# Fitting a nanobody to acylphosphatase

How do you grip a surface that is both greasy and charged? This site on an acylphosphatase from the Parcubacteria group mixes exposed phenylalanines with lysines, arginines and loop backbone. A binder must cover hydrophobic groups while compensating polar ones for the water they lose.

Target sequence: MEIEEVRCIVSGKVQGVFYRDFVVKHARHLALAGYVRNAPDFKVEVVAQGYRDKLEKLVEHLRKGPFLARVSKVDVEWQEPSEKLGSFVVVF

Starting nanobody: EVQLVESGGGLVQPGGSLRLSCAASGRTFSDTPMAWYRQAPGKGRELVAGIDSPDFEFYADSVKGRFTISRDNAKNTLYLQMNSLRPEDTAVYYCVAINRERVEIFGSGYWYKKYWGQGTLVTVSS

Computed backbone of the complex, before any changes:
């Protein structure tokens, strides 16, 4: 098994609804490296590294979100890791 | 058919504590997001605390460090431990359960329905 990377852009009512904290909780539970941040146009960006089955579980969580969120779309791009990321954190 | 019944409200002095309970019936809510909202006189309802699945807890800034949300799945009961109460915490407190169903049209949409209890009054006054 090898380490993969996924980049997700989350659209909808996803800022100001505890979305980033929700992502960190789930990513750390799945032992994934990476980060989450607020992105332009009120979106959220997630970059995660780990085993594919764990990354797929994280993407399922992103589609659901916390109950205050209204996720309308999750754009998923699988890509080669360019550098090893650290423990999963919020980036500002 | 779904029923949420709050209890544990009352009159308490500033700095005091109360524990609110919300008994749920009509279905099991073990994996269902639940929350406490409150409505002060003349104000709209506001989120106080929530517990999402899996066990993600979050709090309004005004209550962080003073209130603790918890759930006993065996009793199908949601709790709010309220410590260091202040006069501005005076409100009717409502238990809420959120039913979320995935809508398969256009990807990651969800339908949401909130079930509200009838509320329990908390008064914080000298």
């Amino acid at each position: 098994m090898e380490i993969e990377e996924v980049r997700c852009i989350v659209s909808g009512k996803v800022q100001g609804v505890f979305y980033r904290d929700f992502v960190v909780k789930h990513a750390r539970h799945l032992a994934l490296a990476g980060y989450v941040r607020n992105a332009p146009d009120f979106k959220v960006e997630v970059v995660a590294q780990g085993y594919r089955d764990k990354l797929e579980k994280l993407v399922e969580h992103l589609r659901k979100g916390p109950f205050l969120a209204r996720v309308s779309k999750v754009d998923v791009e699988w890509q080669e890791p360019s550098e090893k990321l650290g423990s999963f954190v919020v980036v500002f | 058919e779904v029923q949420l019944v709050e209890s544990g409200g009352g009159l308490v002095q500033p700095g005091g504590s109360l524990r609110l309970s919300c008994a749920a019936s009509g279905r099991t809510f073990s994996d269902t997001p639940m929350a406490w909202y409150r409505q002060a006189p003349g104000k709209g309802r506001e989120l106080v605390a929530g517990i999402d699945s899996p066990d993600f807890e979050f709090y309004a800034d005004s209550v962080k460090g003073r209130f603790t949300i918890s759930r006993d799945n065996a009793k199908n009961t949601l709790y709010l431990q309220m410590n260091s109460l202040r006069p501005e915490d005076t409100a009717v407190y409502y238990c809420v359960a959120i039913n979320r169903e995935r809508v398969e049209i256009f990807g990651s949409g969800y339908w949401y329905k909130k079930y509200w209890g009838q509320g329990t009054l908390v008064t914080v006054s000298s």

All structures and binding changes here are computed, not measured in the lab. Numbering runs sequentially along each chain, not by an antibody scheme. Each candidate adds mutations to the reference, the best nanobody so far.

## 1. R100K and Y112V

Q: Is the R100K/Y112V candidate predicted to bind more tightly than the reference?

A: No, less tightly. In the reference's CDR3 loop, R100 lies against target K64 and F67 and hydrogen-bonds to the backbone of target G65 and P66. Binder Y112 rests on target R70. The candidate cannot be placed reliably, so its contacts are unknown.

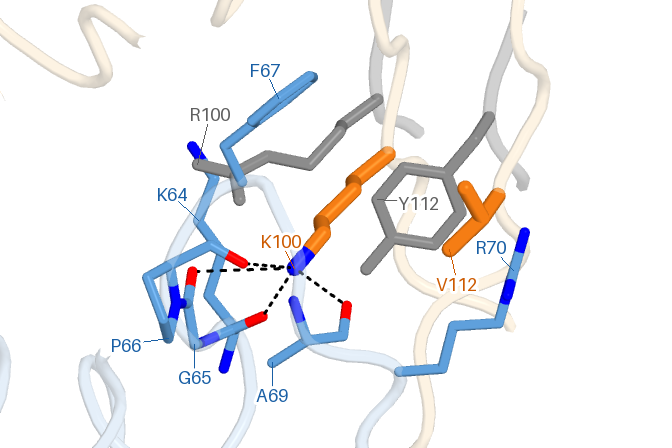
R100K and Y112V near target K64, F67 and R70, with old side chains gray, new ones orange and target residues blue. Only one of the repeated predictions is pictured each time, with dashes for its possible hydrogen bonds; some don't hold up in repeat predictions, and the text doesn't count them.

## 2. P33S and F56Y

Q: Better, worse or a tie: what is predicted for P33S/F56Y?

A: Worse. P33 in CDR1 touches target F67, while F56 in CDR2 nestles among target F18, D21, F22 and K25. Tyrosine's hydroxyl may be awkward to bury there, but the new binding geometry is uncertain.

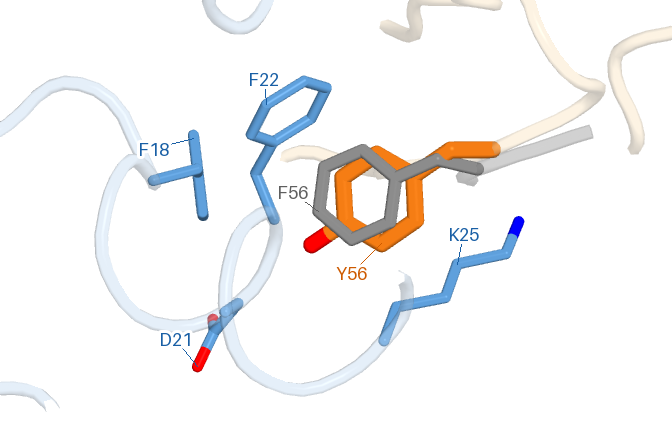
F56Y beside target F18, D21, F22 and K25.

## 3. R100K and Y112R

Q: Would R100K/Y112R leave predicted binding unaffected?

A: No, it would drop. No dependable pose emerges. Replacing tyrosine with arginine could repel target R70, though R100K, shared with candidate 1, is also a suspect.

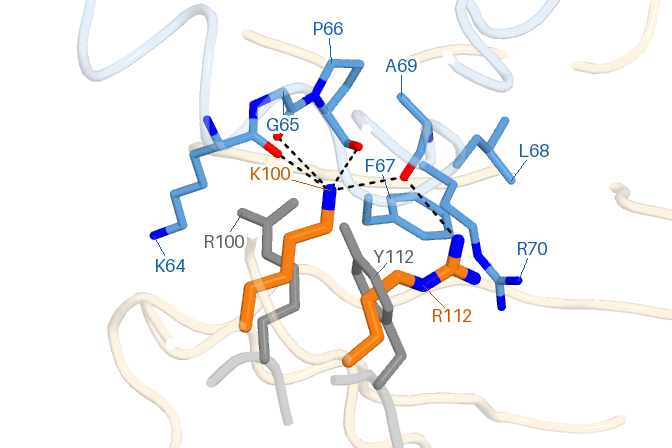
R100K and Y112R along target residues K64 to R70.

## 4. R100K and S108P

Q: Should we expect R100K/S108P to bind worse than the reference?

A: Yes, worse. Binder S108 originally meets target R63; the candidate's placement is unclear. Proline could constrain CDR3, and lysine offers fewer hydrogen-bond donors than arginine.

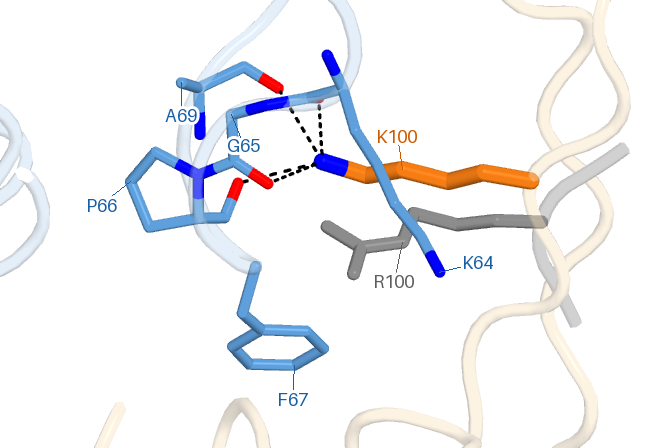
R100K near target K64, G65, P66 and F67.

## 5. D55G and Y112F

Q: Does D55G/Y112F tighten predicted binding?

A: No, it loosens it. Binder D55 hydrogen-bonds to target K25 through its backbone, which glycine could make floppier. Phenylalanine keeps the ring that meets target R70 but drops the hydroxyl. Without a trustworthy pose, the cause stays open.

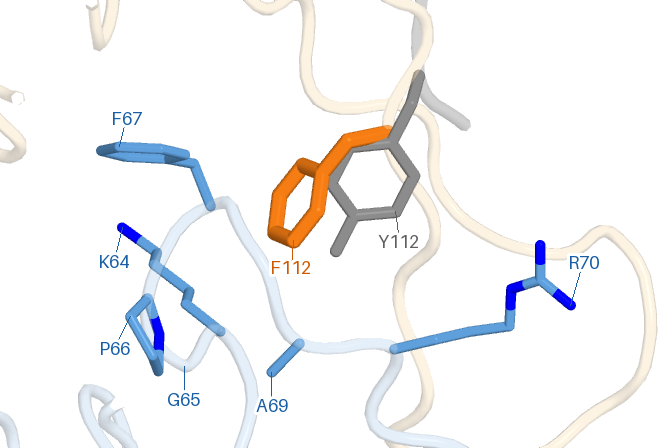
Y112F near target F67, A69 and R70.

## 6. A35W and F56V

Q: Does A35W/F56V model as better, worse or a tie?

A: Far worse. Tryptophan may not fit where binder A35 touches target F67, and valine may underfill the space by target F18 and F22. No reliable complex confirms either idea.

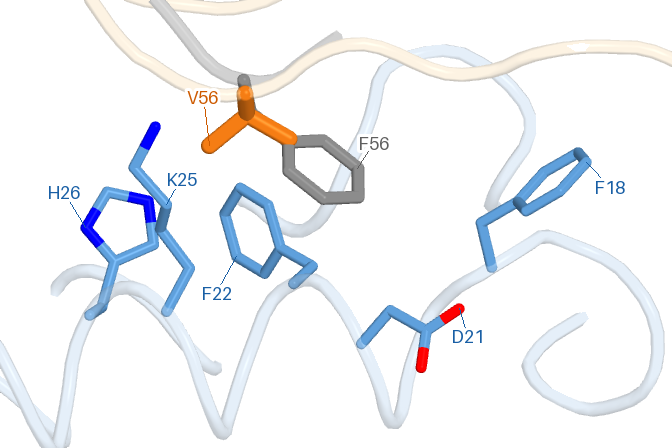
F56V, overlaid on the reference pose, near target F18, F22 and K25.

## 7. E101T, Y112G and K114Q

Q: Is predicted binding unaffected by E101T/Y112G/K114Q?

A: Yes, essentially, so the reference stays. Binder positions 101 and 114 make no lasting contact before or after. Glycine gives up target R70, while binder Y110 picks up target R63. The ring at binder position 112 seems dispensable here.

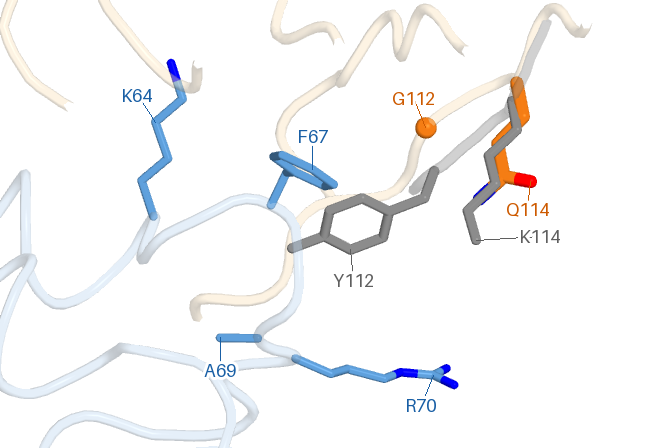
Y112G and K114Q with target K64, F67, A69 and R70.

## 8. P33S and Y112N

Q: Is P33S/Y112N expected to bind worse than the reference?

A: No, better, and both mutations carry forward. Binder S33 still touches target F67, while N112 trades contact with target R70 for a hydrogen bond to the target's F67 backbone. Binder R100 gains a bond to the target's K64 backbone, and binder P54 leaves target H26. A short amide plausibly suits exposed backbone, though neither mutation is tested alone.

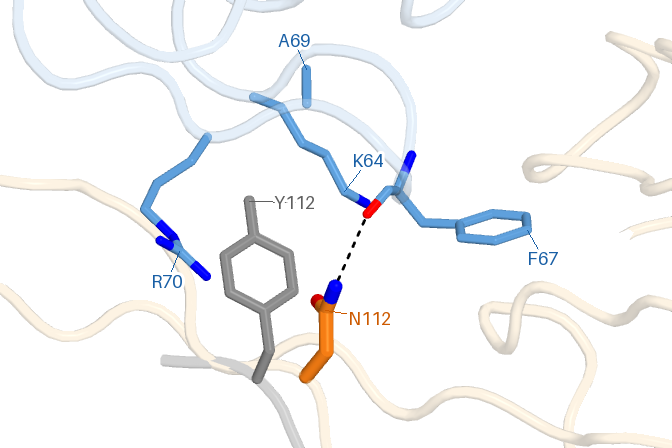
Y112N near target F67, A69 and R70.

## 9. S33W and G107N

Q: Is S33W/G107N modelled to bind more tightly than the new reference?

A: No, far less tightly. Binder S33 sits against target F67, whereas G107 only grazes target S72. Crowding by tryptophan is a reasonable guess, but the candidate has no settled pose.

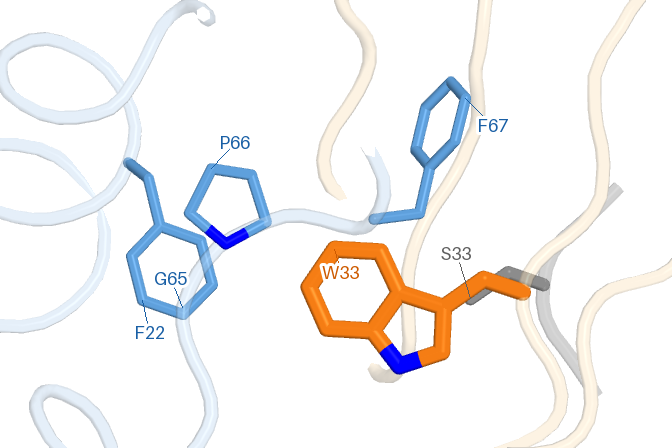
S33W beside target F22, P66 and F67.

## 10. D55G, R100K and F106G

Q: Which prediction fits D55G/R100K/F106G: better, worse or a tie?

A: Worse. On the binder, position 55 loses a faint touch on target K25, and 106 remains uninvolved. K100 still meets target K64 and F67, but its backbone partners change from target K64 and G65 to K64, P66 and A69. With packing both gained and lost elsewhere, the contacts do not clearly explain the drop.

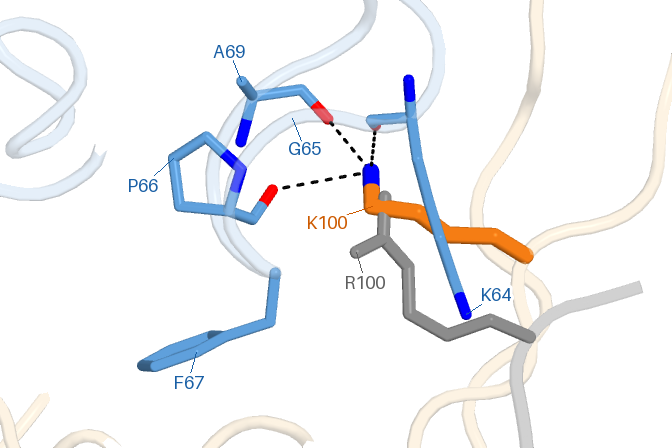
R100K near target K64, G65, P66 and A69.

## 11. F56N and Y110D

Q: Would computed binding stay unchanged with F56N/Y110D?

A: No, it would fall sharply. The binder loses one ring from the target's F18/F22 patch and another from target K64. Small polar replacements probably bury less greasy surface, although where they land is unresolved.

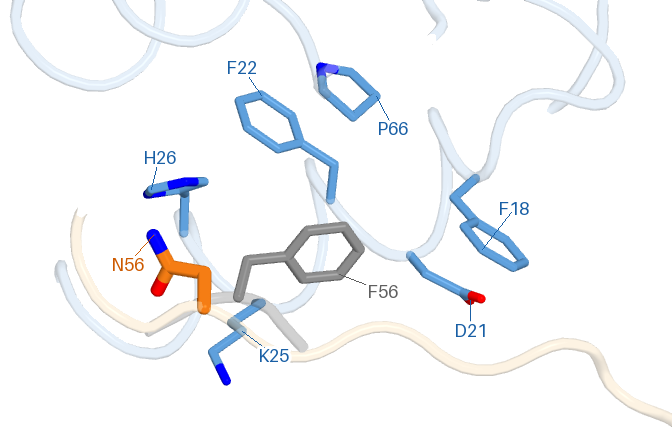
F56N among target F18, D21, F22 and K25.

## 12. F58A and I98V

Q: Should we expect weaker binding from F58A/I98V?

A: No, stronger, and this becomes the reference. Binder F58 touches target F18, F67 and L68; with alanine, the pose shifts and this position meets target F18 and D21. V98, like the isoleucine it replaces, contacts target F67.

Binder A35 gains target F67 and framework residue L47 gains target V17 and F18, while binder D52 loses target P66 and its bond to the F67 backbone. Trimming bulk may let the nanobody settle more comfortably.

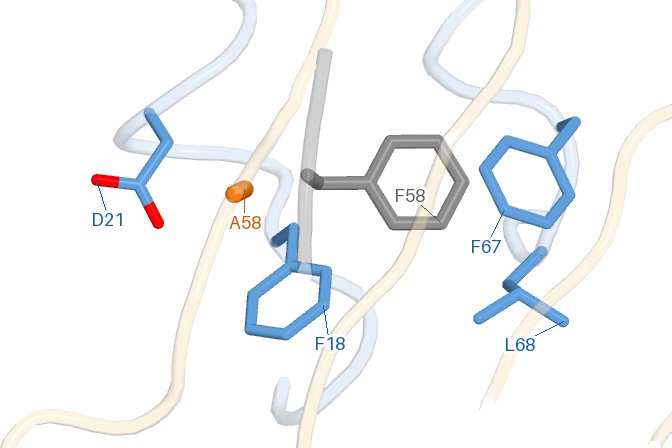
F58A with target F18, D21, F67 and L68.

## 13. F56W and R100K

Q: Does F56W/R100K give a tighter predicted grip?

A: No, a much looser one. W56 keeps the aromatic neighbours but loses target D21, as does the binder's own K64, formerly its salt-bridge partner. K100 retains none of arginine's steady contacts with the target loop. That loss may outweigh a new contact between binder Y37 and target L68.

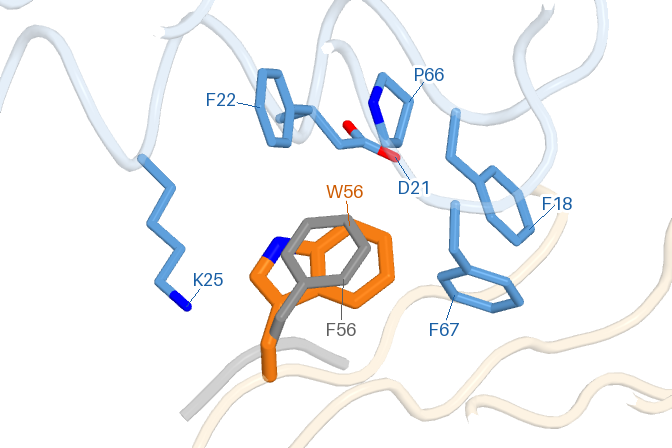
F56W among target F18, F22, K25 and F67.

## 14. T32L, S53T and P54T

Q: Is T32L/S53T/P54T predicted to be better, worse or tied?

A: Better, and all three carry forward. None of the old residues holds a steady contact, and of the new ones only T54 brushes target K25. Binder R100 also approaches the like-charged target K64. These contacts do not explain the gain.

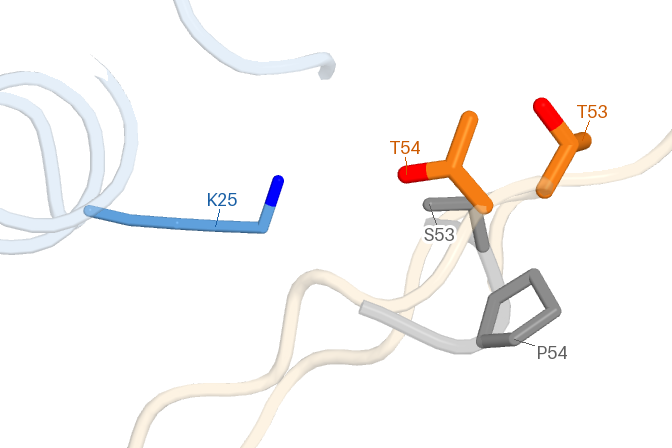
P54T and S53T near target K25, with the previous binder overlaid on the new pose.

## 15. A35G and D52G

Q: Is it true that A35G/D52G leaves modelled binding unaffected?

A: No, it drops steeply. Both original side chains lean on target F67. Glycines may leave gaps and add flexibility, though no convincing pose shows this.

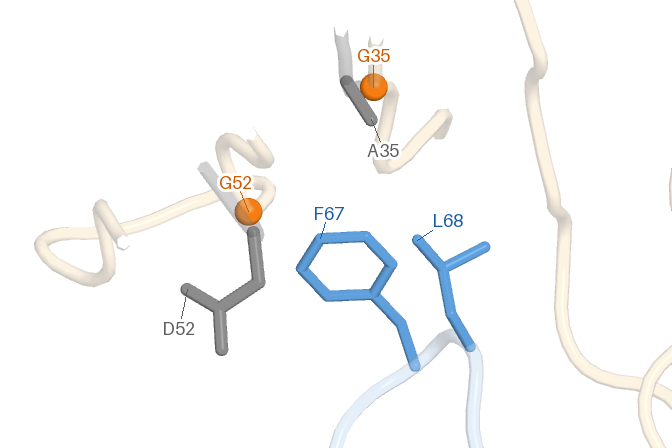
A35G and D52G beside target F67 and L68.

## 16. S33I and S108D

Q: Is S33I/S108D expected to bind worse?

A: Yes, far worse. Binder S108 only skims target R63, and any attraction from aspartate fails to rescue the pair. The new geometry is uncertain, but isoleucine, like tryptophan earlier, may crowd target F67.

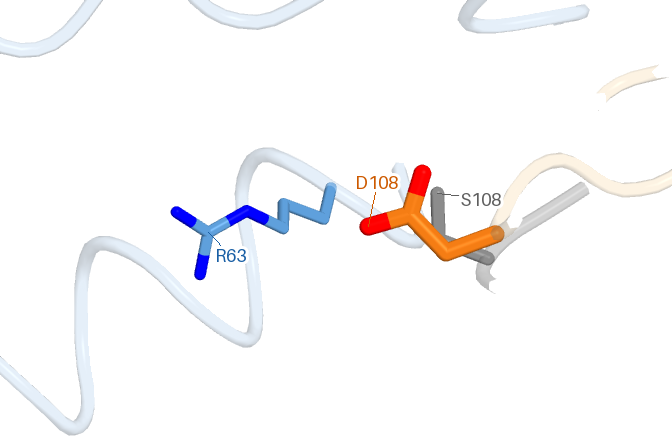
S108D, overlaid on the reference pose, near target R63.

## 17. M34V and R100Y

Q: Is M34V/R100Y predicted to bind more tightly?

A: No, much less tightly. Binder M34 hardly reaches target F67, whereas R100 bonds to the backbone of target K64 and G65. Tyrosine probably cannot reproduce those bonds, though the candidate's contacts are undetermined.

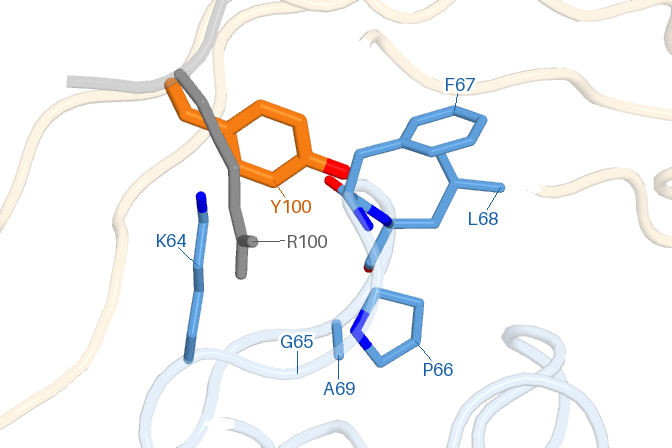
R100Y, overlaid on the reference pose, along target residues K64 to A69.

## What this target wants

Candidate 14 is the best overall, with a confidently modelled interface and far better predicted binding than the start. It carries T32L, P33S, S53T, P54T, F58A, I98V and Y112N.

Final sequence: EVQLVESGGGLVQPGGSLRLSCAASGRTFSDLSMAWYRQAPGKGRELVAGIDTTDFEAYADSVKGRFTISRDNAKNTLYLQMNSLRPEDTAVYYCVAVNRERVEIFGSGYWNKKYWGQGTLVTVSS

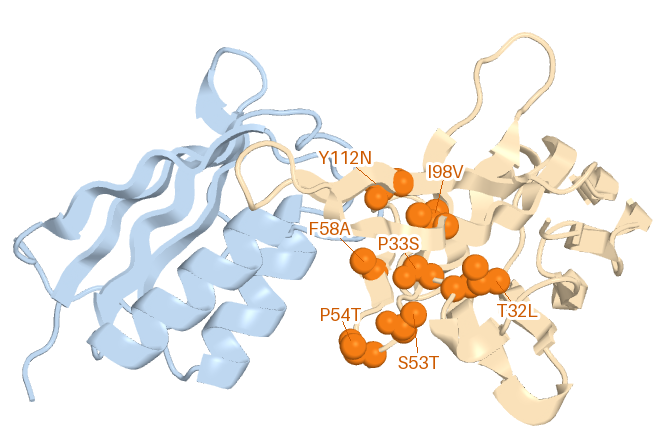
The final complex, with the target pale blue, the binder pale orange and mutated side chains as orange spheres.

The predictions favor surrounding target F67 with modest side chains: binder S33, A35, D52 and V98. They favor phenylalanine at binder position 56 against target F18 and F22, with a small A58 and hydrophobic L47 also covering F18.

For polar groups, they favor arginine at binder position 100 and asparagine at 112, both bonding to target loop backbone. Binder D55 forms a salt bridge with target K25, and binder Y110 rests on target K64.

The predictions argue against bulk at binder positions 33 and 35, glycines at 35, 52 and 55, and replacing F56 or R100. Because the mutations come in groups, these are inferred preferences rather than isolated effects.